A binder approaching a helical surface that mixes acidic and nonpolar side chains faces a double problem: it must cover the greasy groups without leaving the charged ones stripped of water and unpartnered. The target here was a LysR family transcriptional regulator from Burkholderiales, possibly a single domain of it, and the binder was a 120-residue nanobody. Every structure and outcome below came from a model's prediction of the interface, and none from an experiment.

Target sequence: MQATTASRASATRAASASHHDDDADLRAYNAVFSELGLRFRWHIETLHWLNSLEADCEKTRIALYLETCQPHLLNAYDADFLSQLIYSKKHEHCRCFMELNMR

Starting nanobody: QVQLQESGGGLVQPGGSLRLSCTASESIFGIALMGWYRQISGKERELVARISRSGRLIDYSDSVKGRFTITRDNTKNTVYLQMNSLKRGDTAVYYCNANYREDYLFENIWGQGTQVTVSS

The predicted pose of the binder on its target:
């Protein structure tokens, strides 16, 4: 039995301590999933997991989520297309939301 | 419970090659990333290479780029690390790692480690 197996909570806490916008990101992603007719939703632990992976970019994290947690969708949709669509829609929502709130 | 079985370490001369392999005991479901970290004596464990299930995400540390290649065989739940042009600074214990996710939880699962020694 390897003693180096981390508890499920230890690695994710560091990433969330510096960005209190995680709830806003979560809401934006879930709004996009709803808008696109996707039947899954992220929980805060999902976002923490993906942020902990130190992937190069957010689109890559979306693609990783799809191939890991929703592989059945990749039988019907191209992964690059779907991850790009989600990414683009999420950033459109964030940009519009931030502009409205600043005024 | 997923367990990792490593093989392929050993002693090699500078400039030589080794191939490490790591097999997960079951289920490709829930394993997002697999790869290799190493611990050089007296230092903290550091990423060497990791690859996603589809191969879409592949990361290498700068110190191994161009010399090491990671590949994945999903039919065997196995990743391979081809280590070429080995240097004395590559001497370390190499640990297989799987980033495993089940439901809303995730954890890193580690192999037992295999020694790689580059020495003349």
């Amino acid at each position: 039995m390897q003693a180096t197996t981390a508890s499920r909570a230890s690695a994710t806490r560091a990433a969330s301590a510096s960005h209190h916008d995680d709830d806003a990101d979560l809401r934006a992603y879930n709004a996009v999933f709803s808008e696109l007719g996707l039947r899954f939703r992220w929980h805060i632990e999902t976002l923490h997991w993906l942020n902990s992976l130190e992937a190069d970019c957010e689109k890559t994290r979306i693609a990783l989520y799809l191939e890991t947690c929703q592989p059945h969708l990749l039988n019907a949709y191209d992964a690059d297309f779907l991850s790009q669509l989600i990414y683009s829609k999420k950033h459109e929502h964030c940009r519009c939301f931030m502009e409205l709130n600043m005024r | 419970q997923v367990q990792l079985q490593e093989s392929g370490g050993g002693l090699v001369q500078p400039g030589g090659s080794l191939r490490l392999s790591c097999t997960a005991s079951e289920s490709i479901f829930g394993i997002a990333l697999m790869g290799w970290y190493r611990q050089i004596s007296g230092k903290e464990r550091e990423l060497v290479a990791r690859i996603s299930r589809s191969g879409r995400l592949i990361d290498y540390s700068d110190s191994v780029k161009g010399r090491f290649t990671i590949t994945r065989d999903n039919t065997k739940n196995t990743v391979y690390l081809q280590m070429n042009s080995l240097k004395r600074g590559d001497t370390a214990v190499y640990y297989c790692n799987a980033n495993y996710r089940e439901d809303y939880l995730f954890e890193n699962i580690w192999g037992q480690g295999t020694q790689v020694t580059v020495s003349s």

Residues are numbered sequentially along each chain, not by an antibody scheme, and the nanobody's binding loops are called CDR1, CDR2 and CDR3. Each variant was made from the template, the best design up to that point, and compared with it. The first template was the starting nanobody, which the model could not place on the target with confidence.

## Variant 1

The replacements were L57→N in CDR2, with L105→I and F106→N in CDR3. None of the old residues had an assignable partner. The variant was predicted to bind worse and was set aside. It too lacked a reliable pose, so contacts could not explain the decline.

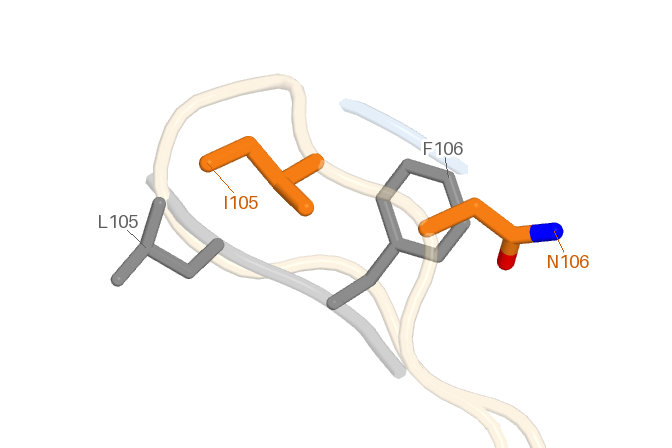
F106→N and L105→I, with the old binder laid onto the new pose; close-ups show old side chains in gray, new ones in orange and target residues in blue, though none is near enough here. Here and below, any dashes link polar atoms that lie close in one sampled model; a bond that most other predictions lack is treated as absent in the text.

## Variant 2

R56→E reversed a charge in CDR2, and L57→I moved the branch point of its neighbor. The contacts of both old residues were unknown. Predicted affinity stayed about the same, and the template was retained. With neither design convincingly docked, this said little about which charge the target preferred.

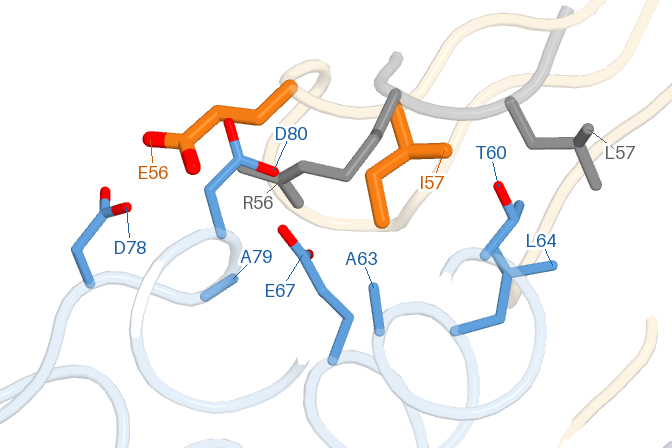
L57→I and R56→E, with target residues including T60, A63, E67 and D80.

## Variant 3

A32→L enlarged a small CDR1 side chain whose partners were still undefined. The replacement was predicted to be neutral and was not kept. The added nonpolar surface produced no dependable pose.

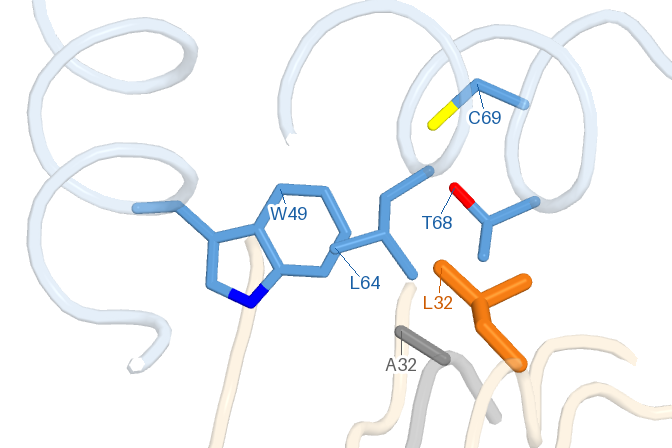
A32→L, with target W49, L64, T68 and C69.

## Variant 4

R53→G and L57→T in CDR2 accompanied L105→P in CDR3, again with no known contacts beforehand. Predicted affinity fell, and the variant was dropped. Its placement remained uncertain. Glycine loosens a backbone and proline restricts it, so altered loop shapes may have contributed.

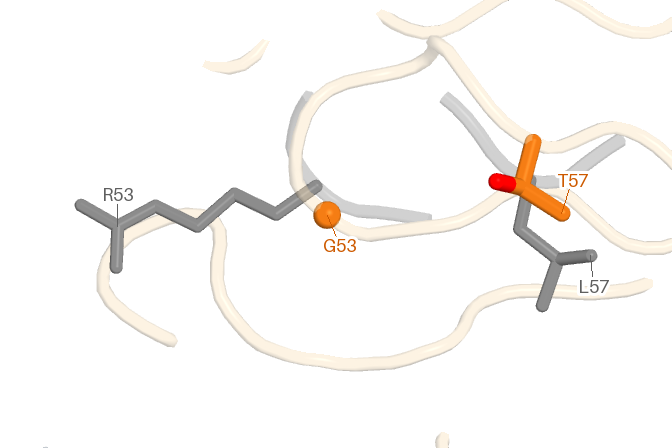
L57→T and R53→G, with the old binder laid onto the new pose and no target residue near enough to draw.

## Variant 5

N108→D turned an amide into a carboxylate at the end of CDR3, where no contact had been established. The variant was predicted to bind better and became the template. A credible pose now emerged, yet D108 made no consistent contact with the target. Its effect may have been indirect, through loop conformation or longer-range electrostatics.

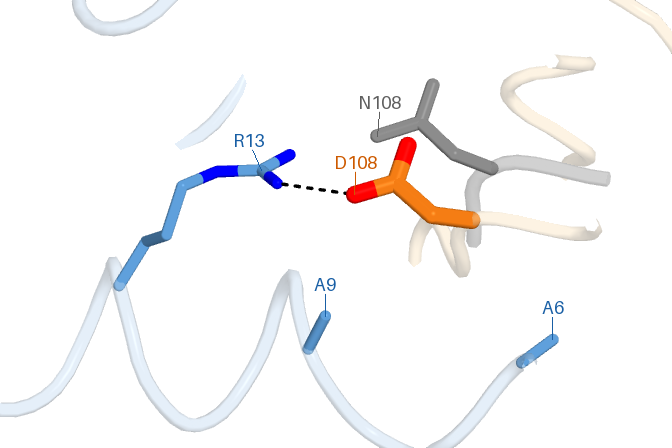
N108→D, with target A6, A9 and R13.

## Variant 6

N99→I replaced a CDR3 asparagine that hydrogen bonded to target W49. This was predicted to be strongly deleterious, and N99 stayed. The model no longer settled on a pose. Isoleucine's side chain cannot form hydrogen bonds, and this particular template may have relied on that polar link to hold its orientation.

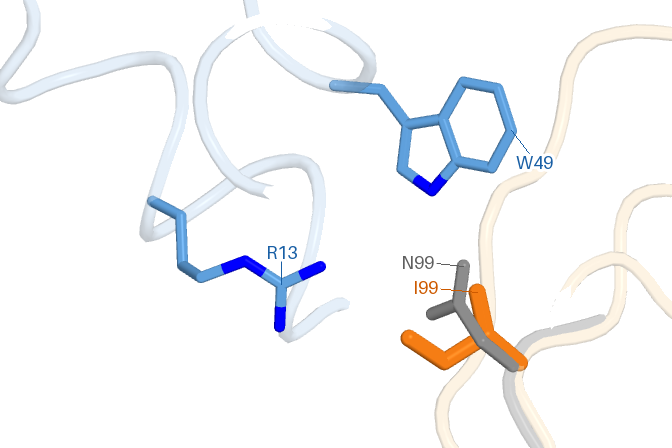
N99→I, laid onto the earlier design's pose, with target R13 and W49.

## Variant 7

R101→N shortened a CDR3 side chain that lay against target T68 and C69. Predicted affinity was essentially unchanged, so the template stood. The binder shifted, bringing N101 against target W49. Binder L57 traded target A55 for E54, while binder L105 and F106 lost touch with target E45 and T68, respectively. The gains and losses apparently balanced.

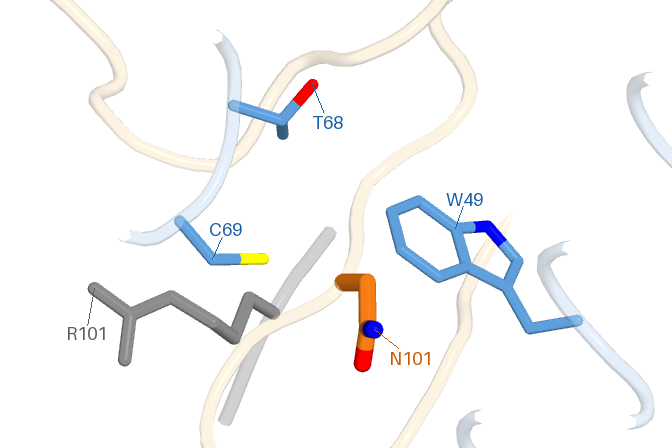
R101→N, with target W49, T68 and C69.

## Variant 8

F29→L in CDR1 was paired with E107→R in CDR3. F29 had rested on target P71, while E107 had no regular partner. Predicted affinity rose, and both replacements entered the template. L29 only grazed target E67 and T68, and R107 remained unengaged, so direct contacts did not account for the gain. Exchanging an acid for a base might suit an acidic target, but neither replacement was tested alone.

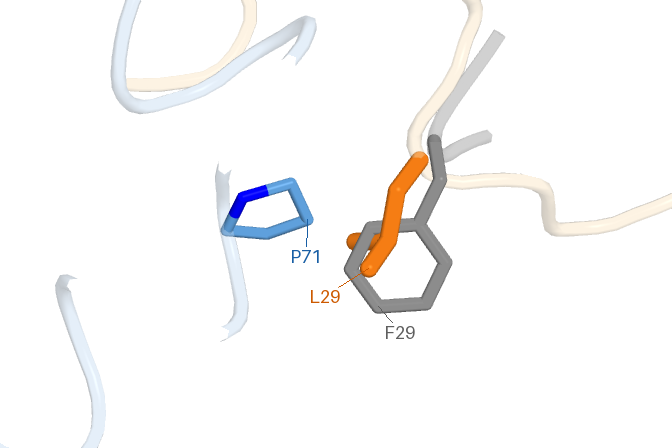
F29→L, with target P71.

## Variant 9

S54→Y in CDR2 came with R101→I and F106→L in CDR3. S54 had hydrogen bonded to target E67, including through the backbone. R101 had lain against target T68 and C69 and hydrogen bonded to the T68 backbone, while F106 touched target W49, T68 and C69. The variant was predicted to bind far worse and was rejected. No trustworthy pose survived, plausibly because three engaged side chains changed size or polarity at once.

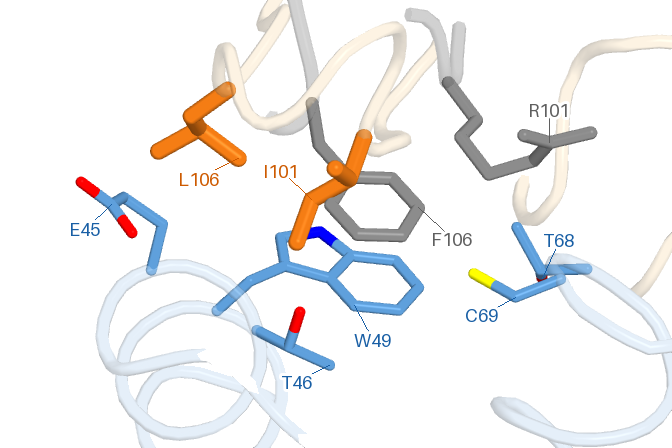
R101→I and F106→L, with target E45, T46, W49, T68 and C69.

## Variant 10

G55→E and L57→V in CDR2 were combined with N99→I in CDR3. G55 had no steady partner, L57 brushed target A55 and L64, and N99 hydrogen bonded to target W49. The set was predicted to be beneficial and was carried forward.

In a shifted pose, I99 packed against target W49 and V57 against target D56, while E55 made no lasting contact. Binder L33 also reached W49, and binder Y104 gained a backbone hydrogen bond to target T46, although R101 no longer packed against target T68. The isoleucine that had been unfavorable alone was thus accommodated in a different background. The new pose may have let nonpolar contact with the indole ring substitute for the hydrogen bond.

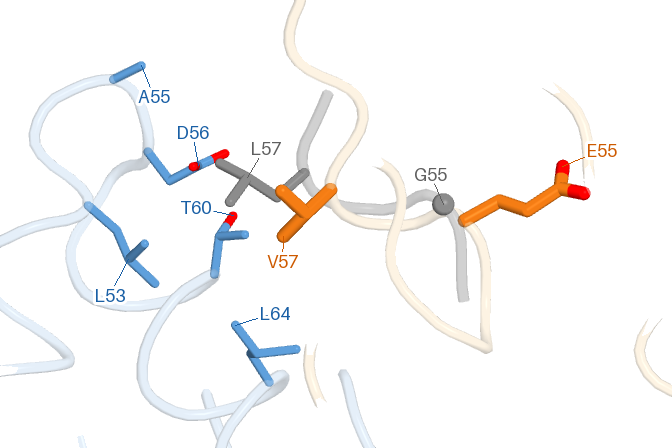
L57→V and G55→E, with target L53, A55, D56, T60 and L64.

## Variant 11

G30→L in CDR1 joined Y104→R and F106→R in CDR3. G30 had skimmed target T68. Y104 had lain against target H43 and E45, with its backbone hydrogen bond to T46, and F106 had covered target W49 and C69. Predicted affinity fell sharply, and the template was kept. The pose became indeterminate. Flexible, charged arginines were probably poor substitutes for the two rings, though the added bulk at position 30 could also have mattered.

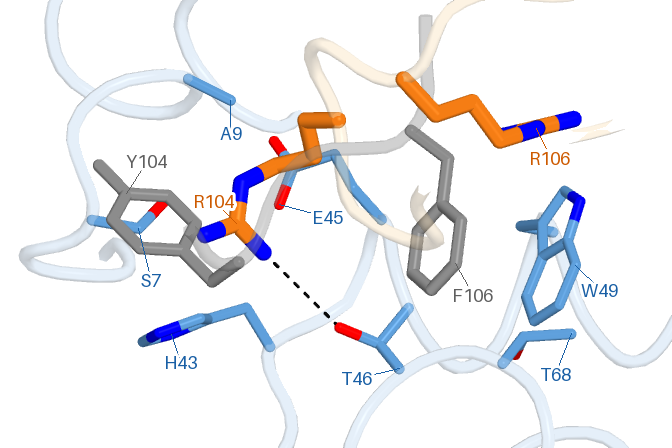
F106→R and Y104→R, with target residues including H43, E45, T46 and W49.

## Variant 12

A32→S, R56→K and Y104→R altered one residue in each loop. A32 had sat against target W49 and T68, and R56 had touched target A63 while forming salt bridges with E67 and D80. Y104 had engaged target H43, E45 and T46. The variant was predicted to bind much worse, could not be placed reliably, and was discarded. Lysine keeps arginine's charge but lacks the broad guanidinium group that can span carboxylates. That was one possible cause, alongside a hydroxyl next to W49 and the loss of the tyrosine ring.

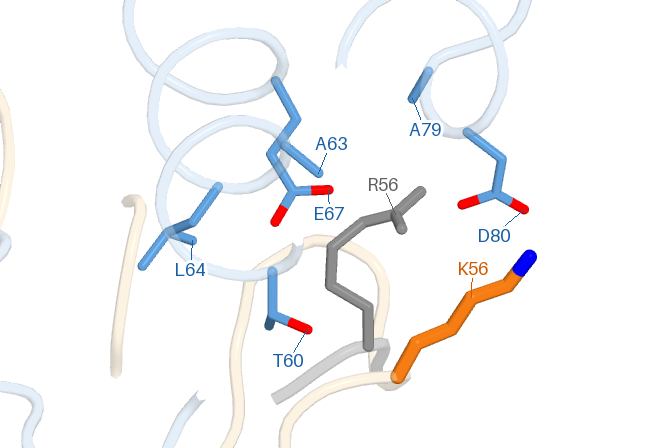
R56→K, laid onto the earlier design's pose, with target residues including A63, E67 and D80.

## Variant 13

I28→T in CDR1 and D103→G in CDR3 changed two residues with no persistent target contact. The pair was predicted to improve binding and was adopted. Neither new residue engaged the target, but binder S54 gained a backbone hydrogen bond to target E67. Removing a negative charge or freeing the CDR3 backbone may have helped the binder settle, although the two replacements could not be separated.

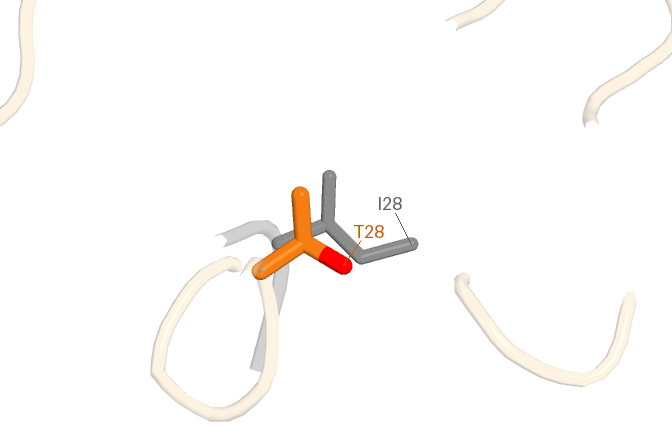
I28→T, with no target residue near enough to draw.

## Variant 14

R53→S, S54→F and D59→R all lay in CDR2. R53 had lightly touched target E67, S54 had hydrogen bonded to it, and D59 had sat near the like-charged target D56. Predicted affinity dropped steeply, and none of the three was kept.

The binder shifted and made several new contacts. S53 and F54 formed backbone hydrogen bonds with target E67, the phenyl ring lay against that glutamate, and R59 met target A55. Binder L33 reached target L53 and L64, and binder R50 paired with target D56. However, the S54 hydroxyl was gone, and binder R56 lost target T60, A63 and its salt bridge to D80. These losses seemed to outweigh the gains.

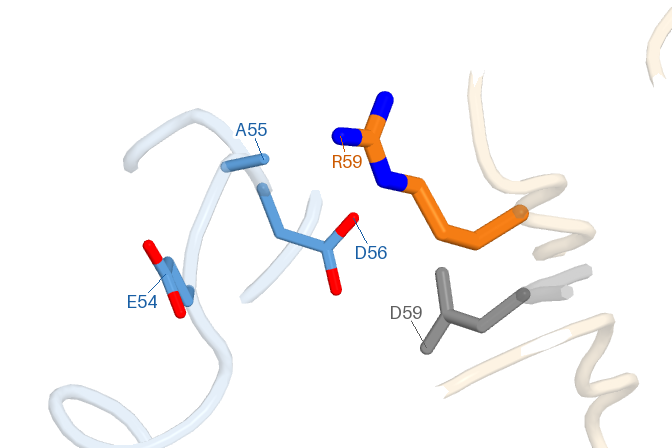
D59→R, with target E54, A55 and D56.

## Variant 15

R50→K in CDR2 accompanied I99→V and Y100→K in CDR3. R50 had made marginal contact with target L53, I99 had packed against target W49, and Y100 had no stable partner. The variant was predicted to bind better and became the template. The pose moved, but K50 still grazed L53, V99 still met W49, and K100 remained free. These contacts left the gain unexplained, though a smaller side chain beside the indole or an extra positive charge could have contributed.

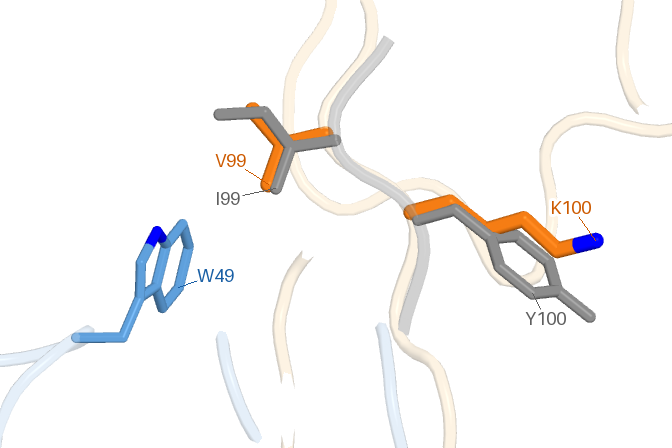
I99→V and Y100→K, with target W49.

## Variant 16

S54→H in CDR2 was made with Y104→L and F106→Y in CDR3. S54 had hydrogen bonded to target E67, Y104 had engaged target H43, E45 and T46, and F106 had lain on target W49 and C69. The combination was predicted to be highly deleterious and was abandoned. It yielded no convincing pose. Crowding at position 54, loss of the ring at 104 or a poorly accommodated hydroxyl at 106 could each have been responsible.

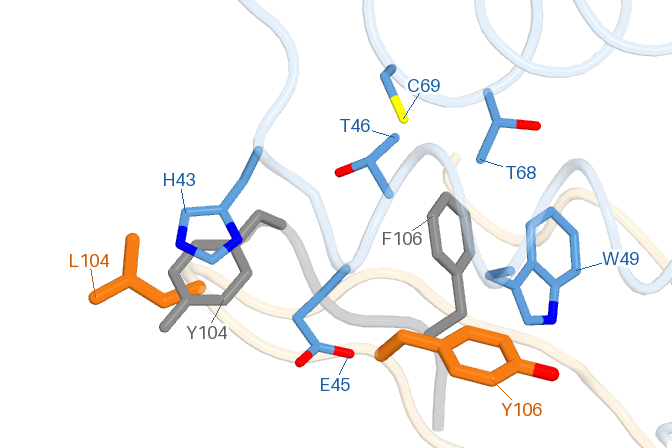
F106→Y and Y104→L, laid onto the earlier design's pose, with target residues including H43, E45, W49 and C69.

## Variant 17

D59→V removed a CDR2 carboxylate that only just reached target A55. Predicted affinity fell, and D59 was retained. V59 found no steady partner, and binder V57 lost its contact with target D56. The aspartate may therefore have helped position the loop, despite contributing little direct contact.

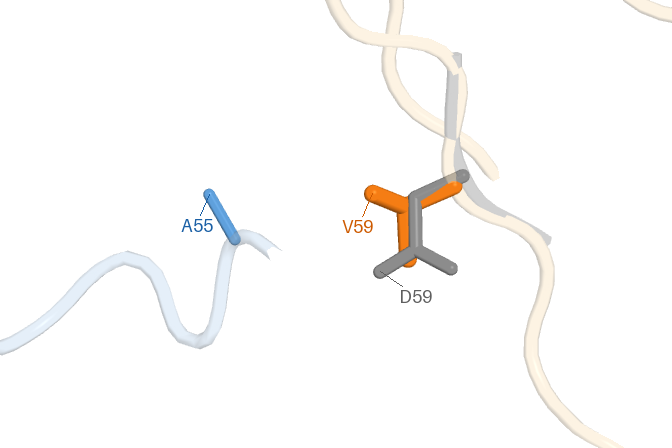
D59→V, with target A55.

## Variant 18

V57→R in CDR2 and R101→Y in CDR3 came together. V57 had rested on target D56, while R101 lay against target C69 and hydrogen bonded to its backbone. The variant was predicted to bind far worse and was not pursued. Its pose was unresolved. An arginine near D56 might seem complementary, but its length may not have fitted, and a rigid tyrosine may have been unable to reproduce R101's reach to the backbone.

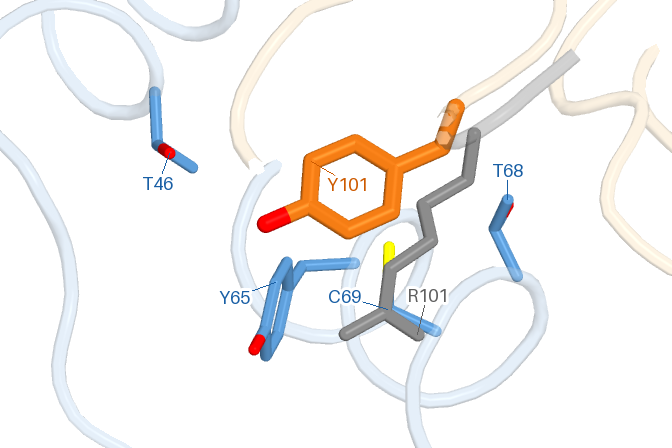
R101→Y, with target T46, Y65, T68 and C69.

## Variant 19

R53→G and S54→L in CDR2 were joined by D108→E in CDR3. R53 and S54 had both made backbone hydrogen bonds to target E67, with S54 also bonding through its side chain, while D108 had no steady contact. A large fall in affinity was predicted, and the template was unchanged. The model lost confidence in the pose. A more flexible backbone and a missing hydroxyl could have disrupted the grip on E67, though an indirect effect of E108 could not be excluded.

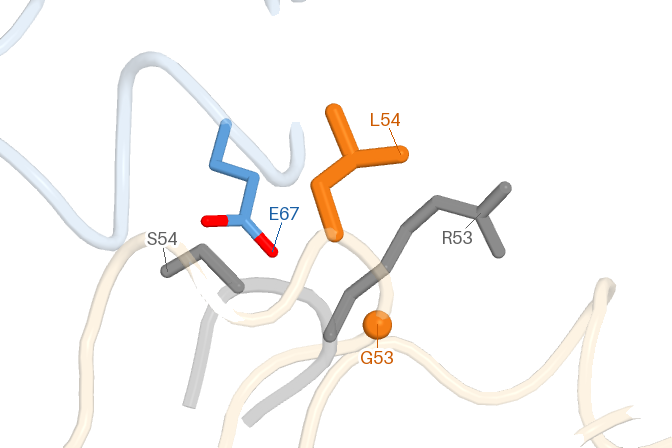
S54→L and R53→G, with target E67.

## The final design

Variant 15 was the best design overall. It had a confidently modelled interface and was predicted to bind far better than the starting nanobody. It carried I28→T, F29→L, R50→K, G55→E, L57→V, N99→V, Y100→K, D103→G, E107→R and N108→D.

Final nanobody: QVQLQESGGGLVQPGGSLRLSCTASESTLGIALMGWYRQISGKERELVAKISRSERVIDYSDSVKGRFTITRDNTKNTVYLQMNSLKRGDTAVYYCNAVKREGYLFRDIWGQGTQVTVSS

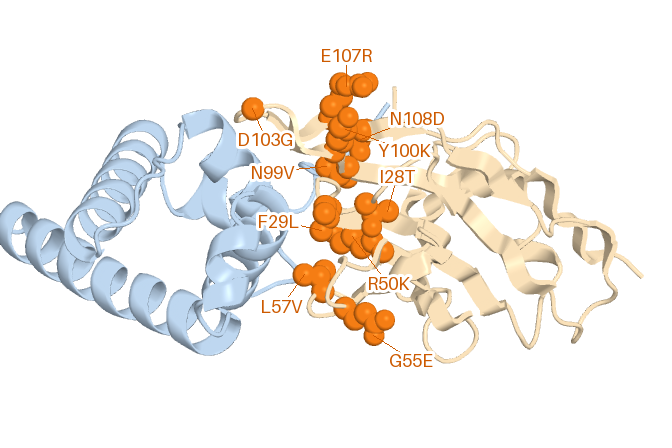
The final complex, with the target in pale blue, the binder in pale orange and side chains that differ from the start as orange spheres.

## What the target wants from a binder

The predictions favored nonpolar cover around target W49, supplied by binder A32, L33, V99 and F106. Position 99 accepted a branched aliphatic side chain in the later templates, though isoleucine alone was deleterious in an earlier one. Binder Y104 and L105 extended the contact to target E45, with the tyrosine also meeting H43 and T46.

The acidic part of the site favored well-placed hydrogen bond donors. Binder R53 and S54 held target E67, while binder R56 lay across target T60 and A63 to pair with D80. Compact V57 rested on target D56, apparently supported by binder D59. Binder R101 reached the backbone of target C69, although asparagine had been tolerated there in an earlier template.

The predictions argued against bulky residues at binder position 54, against replacing Y104 or F106, and against dislodging R56. Those changes always came with others, so the individual blame remained an inference. D59→V was unfavorable on its own, and the only gain traced to a single replacement came from N108→D, which had no steady target contact. Overall, the predictions favored preserving the aromatic and hydrogen-bonding core while adjusting the residues around it.